The target is a carrier domain-containing protein from Actinomycetes.

Target sequence: MQSETQSMIENVARKNLARVLESDVAPGDLDLDTDLAGDYGLTSLNKVVFLMSACDEAGVSLASFTEPDVAGMTTLREVTEALTRHAGEVA

Starting antibody Fv, numbered sequentially along each chain: VH: QVQLVQSGAEVKKPGASVKVSCKAFGYTFTDSAIHWVRQAPGQGLEWVGWIIIRYGVTNYAQKFQGRVTMTRDTSISTAYMELSRLRSDDTAVYYCARDEIPIDSMDIWGQGTMVTVSS VL: DIQMTQSPSSVSASVGDRVTIACRASESVGSDLNWYQQRPGKAPQLLIYAASNLHSGVPSRFSGSGSGTDFTLTINSLQPEDFATYYCQQSYSLSPTFGGGTKLEIK

Predicted starting complex, target first:
């Protein structure tokens, strides 16, 4: 139940991160705890694009995220947790 | 052929507004961001702001907050920059430039629009 | 905002010379640094993205290096068409900033 929603959200986040990075790495092989900026090289603009496309696909409102929220999400795990939390809040 | 074509030169008085257009050709406009960058005569490049085309989300340089508005019309593949309360030090060439996501660089530039502010 | 400092502000060199242009960021930008060429009276053109990647169609005599705060653009075997002003630009933050430019004059 809870893992089904979280699993769906994680897959959405993985797919959208892989797309933005243009990585040959399969979405399932992306590490949840790797630093997005420092290790995956995700620029600030690309992080915004990644979040917008993930929100759109996951059905999460873009209004759910503030600038501090975006700055504080530095890993795929943190993004997945934030999307999962907001998916339960339905806008 | 990928290109950005900007509207023509403008001459304005202090206190007026200017709206510059930037029409995209040869690529999927909604897959990009558009930056606006200006260059005063004899000076370097100064970033004004960007707009993420698909979502209409903007970010402006702090010195332009409250005076600049960036919009787009996806039906005609056109981005706009409007700068209000013009003053003489706004005299510059204004460029639009494509940010091809995910590369995050300004890889295609418009020809520039000269905006002259004089009394 | 992240300040980008270029040096030198201008340089005069001969055809065939090797020229280096430095760019320093006020804080780390990782590899999120781009280089642009602007010929007189023209719009800027992308040369190098992500510190070291040559943009399509750019001659191999151009190269970029560096990470963190210190970056270099190198032009090997300078050609007459390389007379231009060169700008670095960081894409690390949501508010990109440009260096002040380096004007390259061909002697």
């Amino acid at each position: 139940m809870q893992s089904e929603t979280q699993s769906m959200i994680e897959n959405v986040a993985r797919k959208n991160l892989a797309r933005v990075l243009e990585s040959d790495v399969a979405p399932g092989d992306l590490d949840l705890d790797t630093d997005l900026a420092g290790d995956y090289g995700l620029t600030s603009l690309n992080k915004v694009v990644f979040l917008m496309s993930a929100c759109d696909e996951a059905g999460v409102s873009l209004a759910s995220f503030t600038e501090p929220d975006v700055a504080g999400m530095t890993t795929l795990r943190e993004v997945t947790e934030a999307l999962t939390r907001h998916a339960g809040e339905v806008a | 052929q990928v290109q950005l074509v900007q509207s023509g030169a403008e001459v304005k008085k202090p206190g007026a507004s200017v709206k510059v257009s930037c029409k995209a050709f040869g690529y999927t406009f909604t897959d990009s961001a558009i930056h606006w960058v200006r260059q005063a005569p004899g000076q370097g490049l100064e970033w004004v702001g960007w707009i993420i085309i698909r979502y209409g989300v903007t970010n402006y340089a702090q010195k332009f907050q409250g005076r600049v508005t960036m919009t787009r019309d996806t039906s005609i593949s056109t981005a706009y920059m409007e700068l209000s309360r013009l003053r003489s030090d706004d005299t510059a060439v204004y460029y639009c430039a494509r940010d091809e996501i995910p590369i995050d660089s300004m890889d295609i530039w418009g020809q520039g629009t000269m905006v002259t502010v004089s009394s | 905002d992240i300040q980008m400092t270029q040096s030198p502000s201008s340089v005069s060199a001969s055809v065939g010379d090797r020229v280096t242009i430095a760019c320093r960021a006020s804080e780390s930008v990782g590899s999120d640094l781009n280089w642009y060429q602007q010929r007189p009276g023209k719009a800027p053109q992308l040369l190098i993205y992500a510190a070291s990647n040559l943009h399509s169609g750019v001659p191999s005599r151009f190269s970029g290096s560096g990470s963190g705060t210190d970056f270099t653009l190198t032009i090997n075997s300078l050609q007459p068409e390389d007379f231009a002003t060169y700008y670095c630009q960081q894409s690390y933050s949501l508010s990109p900033t440009f260096g002040g430019g380096t004007k390259l004059e061909i002697k």

All structures and binding outcomes here are computed predictions, not assay measurements.

## Variant 1: light-chain 92

Light-chain Tyr92 hydrogen-bonds through its backbone to target Ser44. Would leucine in place of Tyr92 be a step backward?

Result: Yes, predicted binding worsens, and the starting design remains the reference, the best so far. Leucine cannot be placed reliably. The tyrosine ring may help position the loop for that backbone bond.

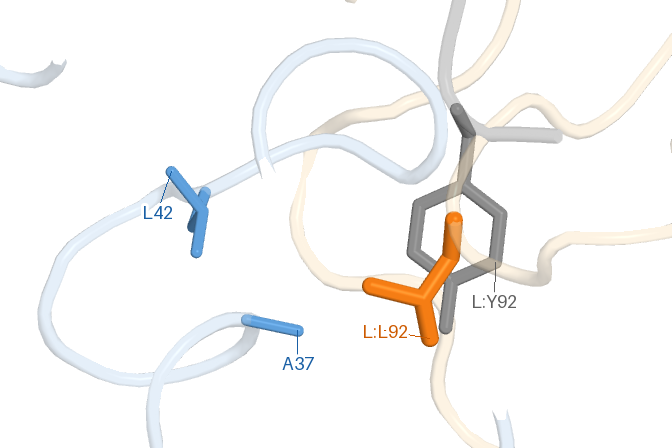
Leucine (orange) in place of light-chain Tyr92 (gray), with target Ala37 and Leu42 (blue). Each close-up shows one of several predicted models, with close polar atoms joined by dashes; a bond that most other predictions lack is treated as absent in the text.

## Variant 2: light-chain 93

Light-chain Ser93 only grazes target Ser44. With arginine in place of Ser93, does the variant retain, exceed or fall short of the reference's binding?

Result: It is predicted to fall short. The new geometry is uncertain, but a long, charged side chain may fit poorly here.

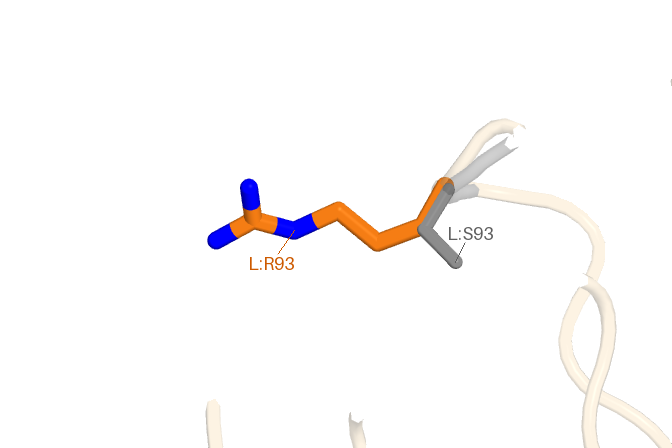
Arginine in place of light-chain Ser93, with the previous binder overlaid on the new pose.

## Variant 3: light-chain 32

Light-chain Asp32 makes marginal contact with target Thr43. Good or bad for binding: tyrosine in place of Asp32?

Result: Bad, the prediction says. No dependable pose emerges, and either the added bulk or the lost charge could be responsible.

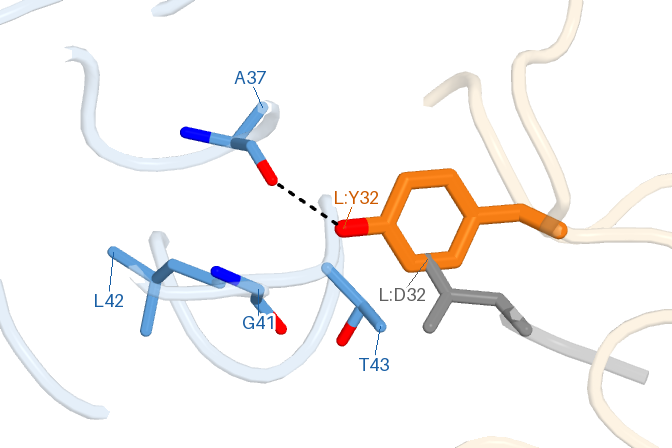
Tyrosine in place of light-chain Asp32, with target Ala37, Gly41, Leu42 and Thr43.

## Variant 4: heavy-chain 101

Heavy-chain Ile101 rests against target Val49. Is it correct to say that leucine in place of Ile101 outperforms the reference?

Result: Correct; predicted binding improves, and this becomes the reference. Leu101 lies against target Leu45 instead. Heavy-chain Tyr55 gains contact with target Ser53, while heavy-chain Asp99 eases off target Leu45. Leucine is similarly hydrophobic but branches farther from the backbone, which may suit this target helix better.

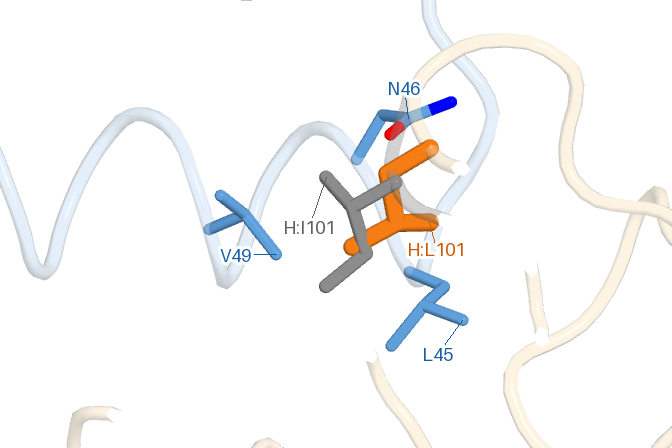
Leucine in place of heavy-chain Ile101, with target Leu45, Asn46 and Val49.

## Variant 5: heavy-chain 99, light-chain 32

Heavy-chain Asp99 brushes target Leu45, and light-chain Asp32 brushes target Thr43. Say we put tryptophan in place of Asp99 and leucine in place of Asp32. Gain, loss or no real change?

Result: A large predicted loss, with neither residue reliably placed. Both mutations trade a negative charge for hydrophobic bulk, and their effects cannot be separated.

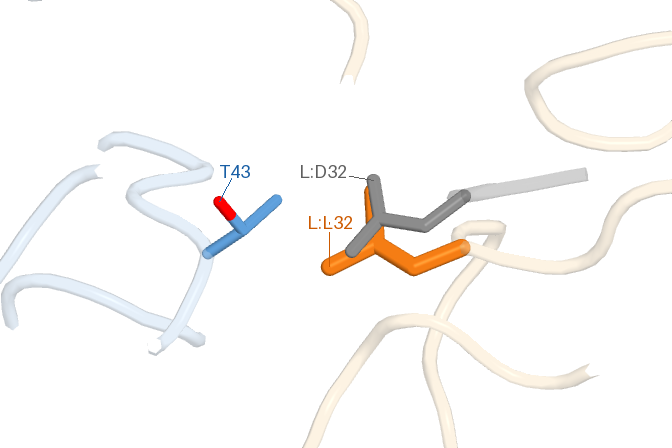
Leucine in place of light-chain Asp32, with target Thr43.

## Variant 6: heavy-chain 52

Heavy-chain Ile52 nestles among target Leu45, Val48 and Val49. Does binding get worse or better with tryptophan in place of Ile52?

Result: Far worse, as modelled. No trustworthy pose is found, but the large indole ring probably crowds a patch that isoleucine already fits.

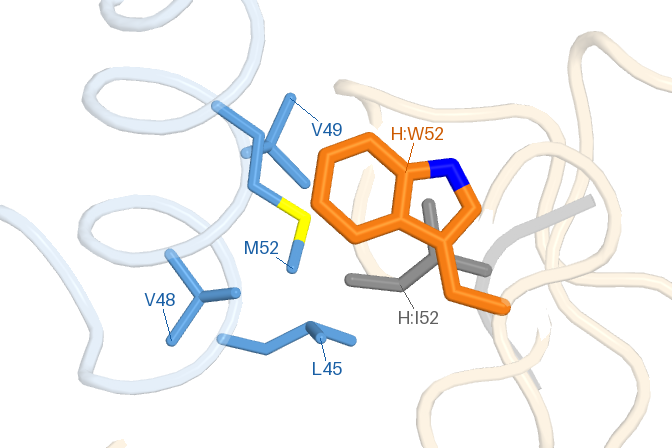
Tryptophan in place of heavy-chain Ile52, with target Leu45, Val48, Val49 and Met52.

## Variant 7: heavy-chain 102

Heavy-chain Pro102 touches target Val20 and Glu22, and its backbone hydrogen-bonds to target Asn46. Would asparagine in place of Pro102 be a step backward?

Result: No, a predicted step forward, and the new reference. Asn102 hydrogen-bonds to target Asn46. Nearby, the backbone of heavy-chain Leu101 bonds to target Thr43, and heavy-chain Asp99 regains target Leu45. Heavy-chain Asp104 trades its bond to target Thr43 for one to the backbone of target Ser44, and both it and heavy-chain Ile52 lose contact with target Leu45. Removing proline's rigid ring may let the loop settle into better hydrogen bonds.

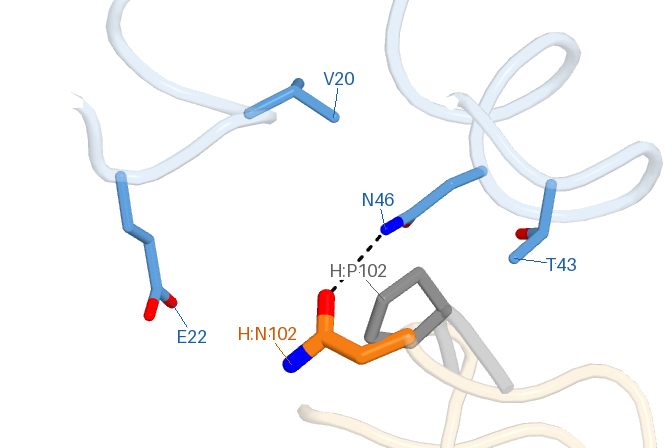
Asparagine in place of heavy-chain Pro102, with target Val20, Glu22, Thr43 and Asn46 and the previous binder overlaid on the new pose.

## Variant 8: heavy-chain 52

Heavy-chain Ile52 now contacts target Val48 and Val49. With asparagine in place of Ile52, does the variant retain, exceed or fall short of the reference's binding?

Result: It falls far short in the prediction, and its pose is unresolved. A polar amide is a poor partner for valines. Together with the tryptophan variant, this suggests the position needs both hydrophobicity and moderate size.

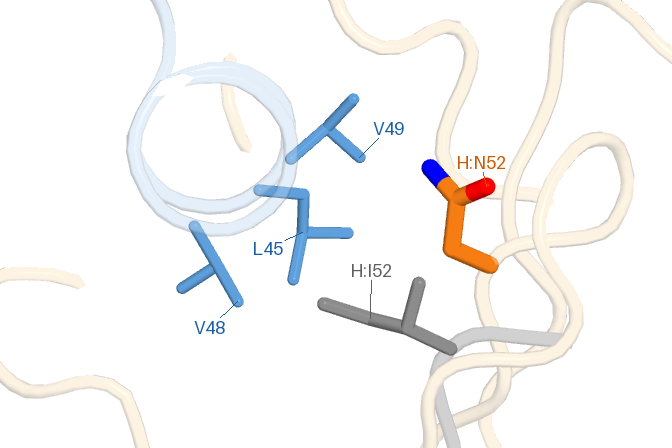
Asparagine in place of heavy-chain Ile52, with target Leu45, Val48 and Val49.

## Variant 9: heavy-chain 104

Heavy-chain Asp104 leans on target Thr43 and hydrogen-bonds to the backbone and side chain of target Ser44. Good or bad for binding: arginine in place of Asp104?

Result: Very bad, by prediction. Arginine's position is uncertain, but its long, positive side chain donates hydrogen bonds where aspartate accepts them, so those bonds are probably lost.

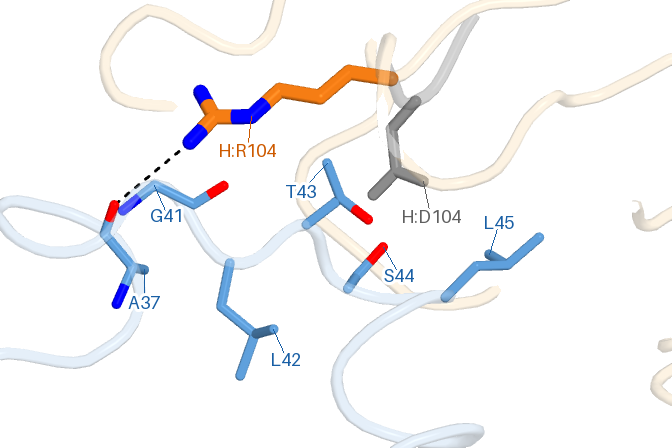
Arginine in place of heavy-chain Asp104, with target residues including Thr43, Ser44 and Leu45.

## Variant 10: light-chain 29

Light-chain Val29 has no consistent contact with the target. Is it correct to say that isoleucine in place of Val29 outperforms the reference?

Result: Incorrect; predicted binding is on par, and valine stays. Isoleucine makes no lasting contact either, which likely explains why its extra carbon matters little.

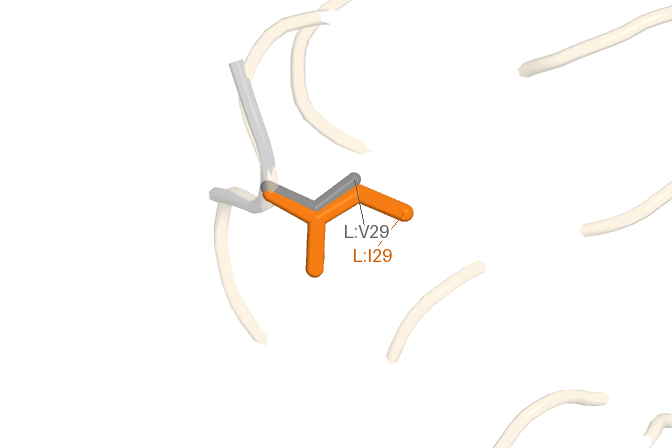
Isoleucine in place of light-chain Val29, with no target residue near enough to show.

## Variant 11: heavy-chain 55, light-chain 94

Heavy-chain Tyr55 touches target Met52, while light-chain Leu94 sits against target Ser44, Val48 and Glu67. Say we put isoleucine in place of Tyr55 and histidine in place of Leu94. Gain, loss or no real change?

Result: A large computed loss. Ile55 keeps target Met52. His94 touches target Ser44, Val48 and Val70 and bonds to the Ser44 backbone, but leaves Glu67. Burying a polar ring may be costly, though these contacts do not clearly explain the drop, and neither mutation is tested alone.

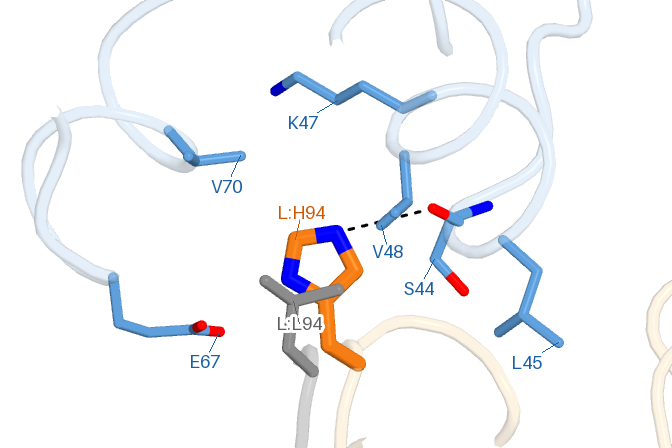
Histidine in place of light-chain Leu94, with target residues including Ser44, Val48, Glu67 and Val70.

## Variant 12: heavy-chain 55, light-chain 96

Heavy-chain Tyr55 touches target Met52, and light-chain Pro96 has no regular target partner. Does binding get worse or better with isoleucine in place of Tyr55 and arginine in place of Pro96?

Result: Better, as modelled, and both mutations join the reference. Ile55 spans target Val49 and Met52, and Arg96 hydrogen-bonds to target Ser44. Heavy-chain Ile52, Val57 and Asp104 gain packing against target Leu45, Leu62 and Ser44, respectively. A closer hydrophobic fit and arginine's reach may both help. Variant 11 also carries Ile55, so the light-chain mutations account for the contrast, but Ile55's own contribution is unknown.

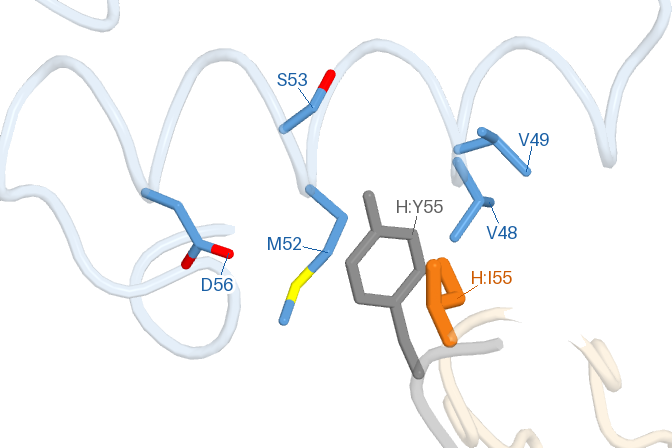
Isoleucine in place of heavy-chain Tyr55, with target residues including Val49, Met52 and Ser53.

## Variant 13: heavy-chain 57, light-chain 95

Heavy-chain Val57 meets target Val48, Met52 and Leu62. Light-chain Ser95 hydrogen-bonds to target Glu67 through backbone and side chain. Would leucine in place of Val57, with tryptophan in place of Ser95, be a step backward?

Result: Yes, predicted binding worsens sharply. Leu57 keeps only target Met52. Trp95 touches target Glu67 without hydrogen bonds, and light-chain Ser93 loses its bond there too. Heavy-chain Trp50 and Ile52 lose target Val48 and Leu45, respectively. Either mutation could contribute.

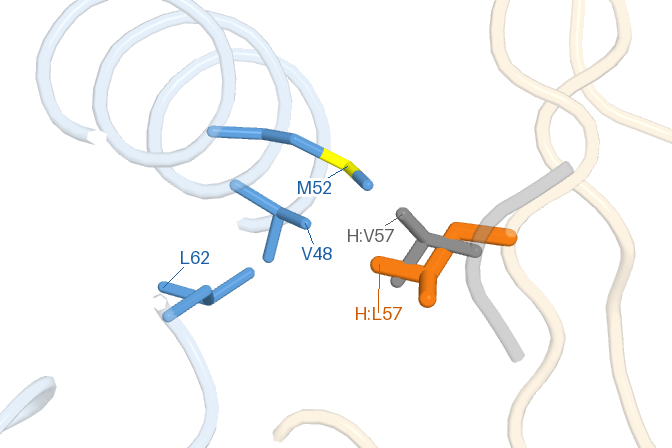
Leucine in place of heavy-chain Val57, with target Val48, Met52 and Leu62.

## Variant 14: heavy-chain 57, light-chain 95

In the reference, heavy-chain Val57 still meets target Val48, Met52 and Leu62, and light-chain Ser95 bonds to target Glu67. With tryptophan in place of each, does the variant retain, exceed or fall short of the reference's binding?

Result: It is predicted to fall far short. Trp57 preserves valine's contacts and Trp95 touches target Glu67, but the bonds from light-chain 93 and 95 vanish again. That shared loss casts suspicion on Trp95, without isolating it.

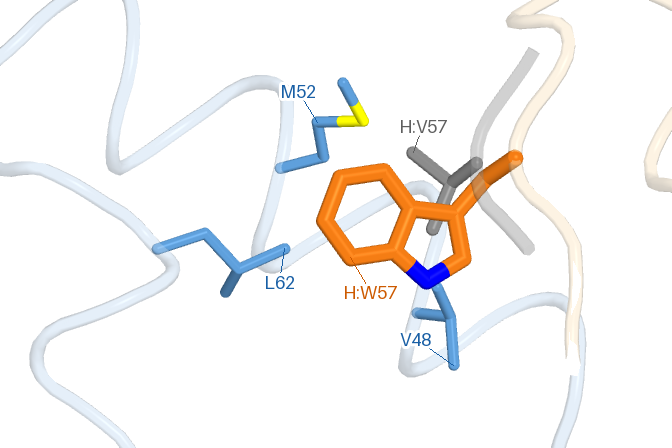
Tryptophan in place of heavy-chain Val57, with target Val48, Met52 and Leu62.

## Variant 15: heavy-chain 50 and 59

Heavy-chain Trp50 covers target Leu45 and Val48, and heavy-chain Asn59 hydrogen-bonds to target Glu67. Good or bad for binding: methionine in place of Trp50 and tyrosine in place of Asn59?

Result: Very bad, the prediction says. Met50 keeps only target Leu45, and Tyr59 contacts target Val48 and Glu67 without the hydrogen bond. Heavy-chain Ile55 gains target Val48, while heavy-chain Ile52 loses target Val49. The cost may come from losing the broad ring, the polar bond or both.

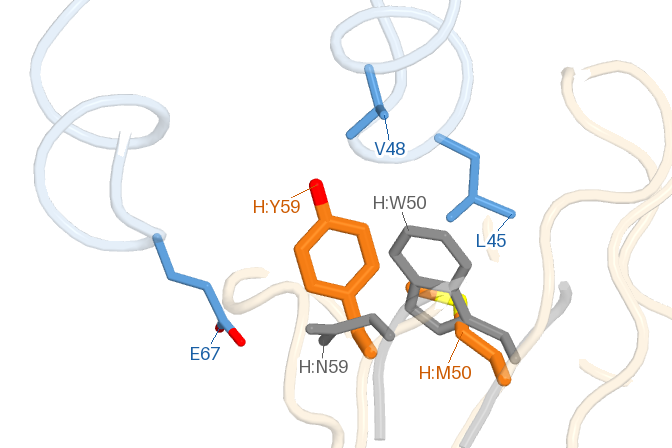
Methionine and tyrosine in place of heavy-chain Trp50 and Asn59, with target Leu45, Val48 and Glu67.

## What the predictions favor

Variant 12 is the best overall, predicted to bind far better than the start. It carries heavy-chain Ile55, Leu101 and Asn102, and light-chain Arg96.

Final sequence: VH: QVQLVQSGAEVKKPGASVKVSCKAFGYTFTDSAIHWVRQAPGQGLEWVGWIIIRIGVTNYAQKFQGRVTMTRDTSISTAYMELSRLRSDDTAVYYCARDELNIDSMDIWGQGTMVTVSS VL: DIQMTQSPSSVSASVGDRVTIACRASESVGSDLNWYQQRPGKAPQLLIYAASNLHSGVPSRFSGSGSGTDFTLTINSLQPEDFATYYCQQSYSLSRTFGGGTKLEIK

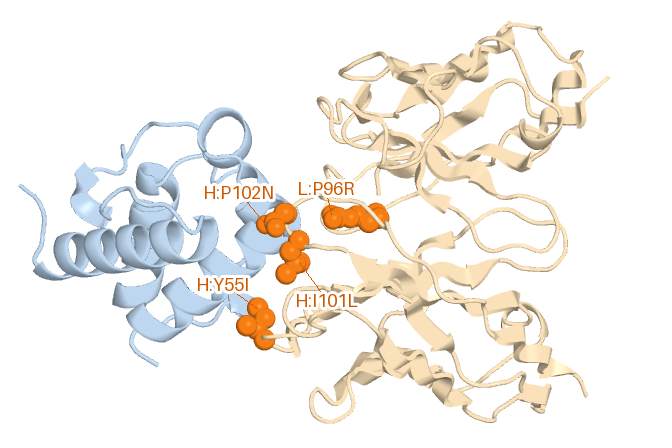
The final complex, with the target pale blue, the binder pale orange and the mutated side chains as orange spheres.

The predictions favor hydrophobic cover for target Leu45, Val48, Val49 and Met52. This comes from a broad aromatic ring at heavy-chain 50 and branched aliphatic side chains at heavy-chain 52, 55, 57 and 101 and light-chain 94.

Around that patch, they favor hydrogen bonding: heavy-chain Asp104 and light-chain Arg96 to target Ser44, and small polar residues at heavy-chain 59 and light-chain 93 and 95 to target Glu67. Asparagine is preferred to proline at heavy-chain 102, perhaps for loop shape, since its own bond is not evident in the final complex.

They argue against a very large or polar residue at heavy-chain 52, charge reversal at heavy-chain 104, leucine at light-chain 92 and bulk at light-chain 32 or 93. Paired mutations also suggest, less firmly, avoiding aromatic rings in place of the residues that hydrogen-bond to target Glu67.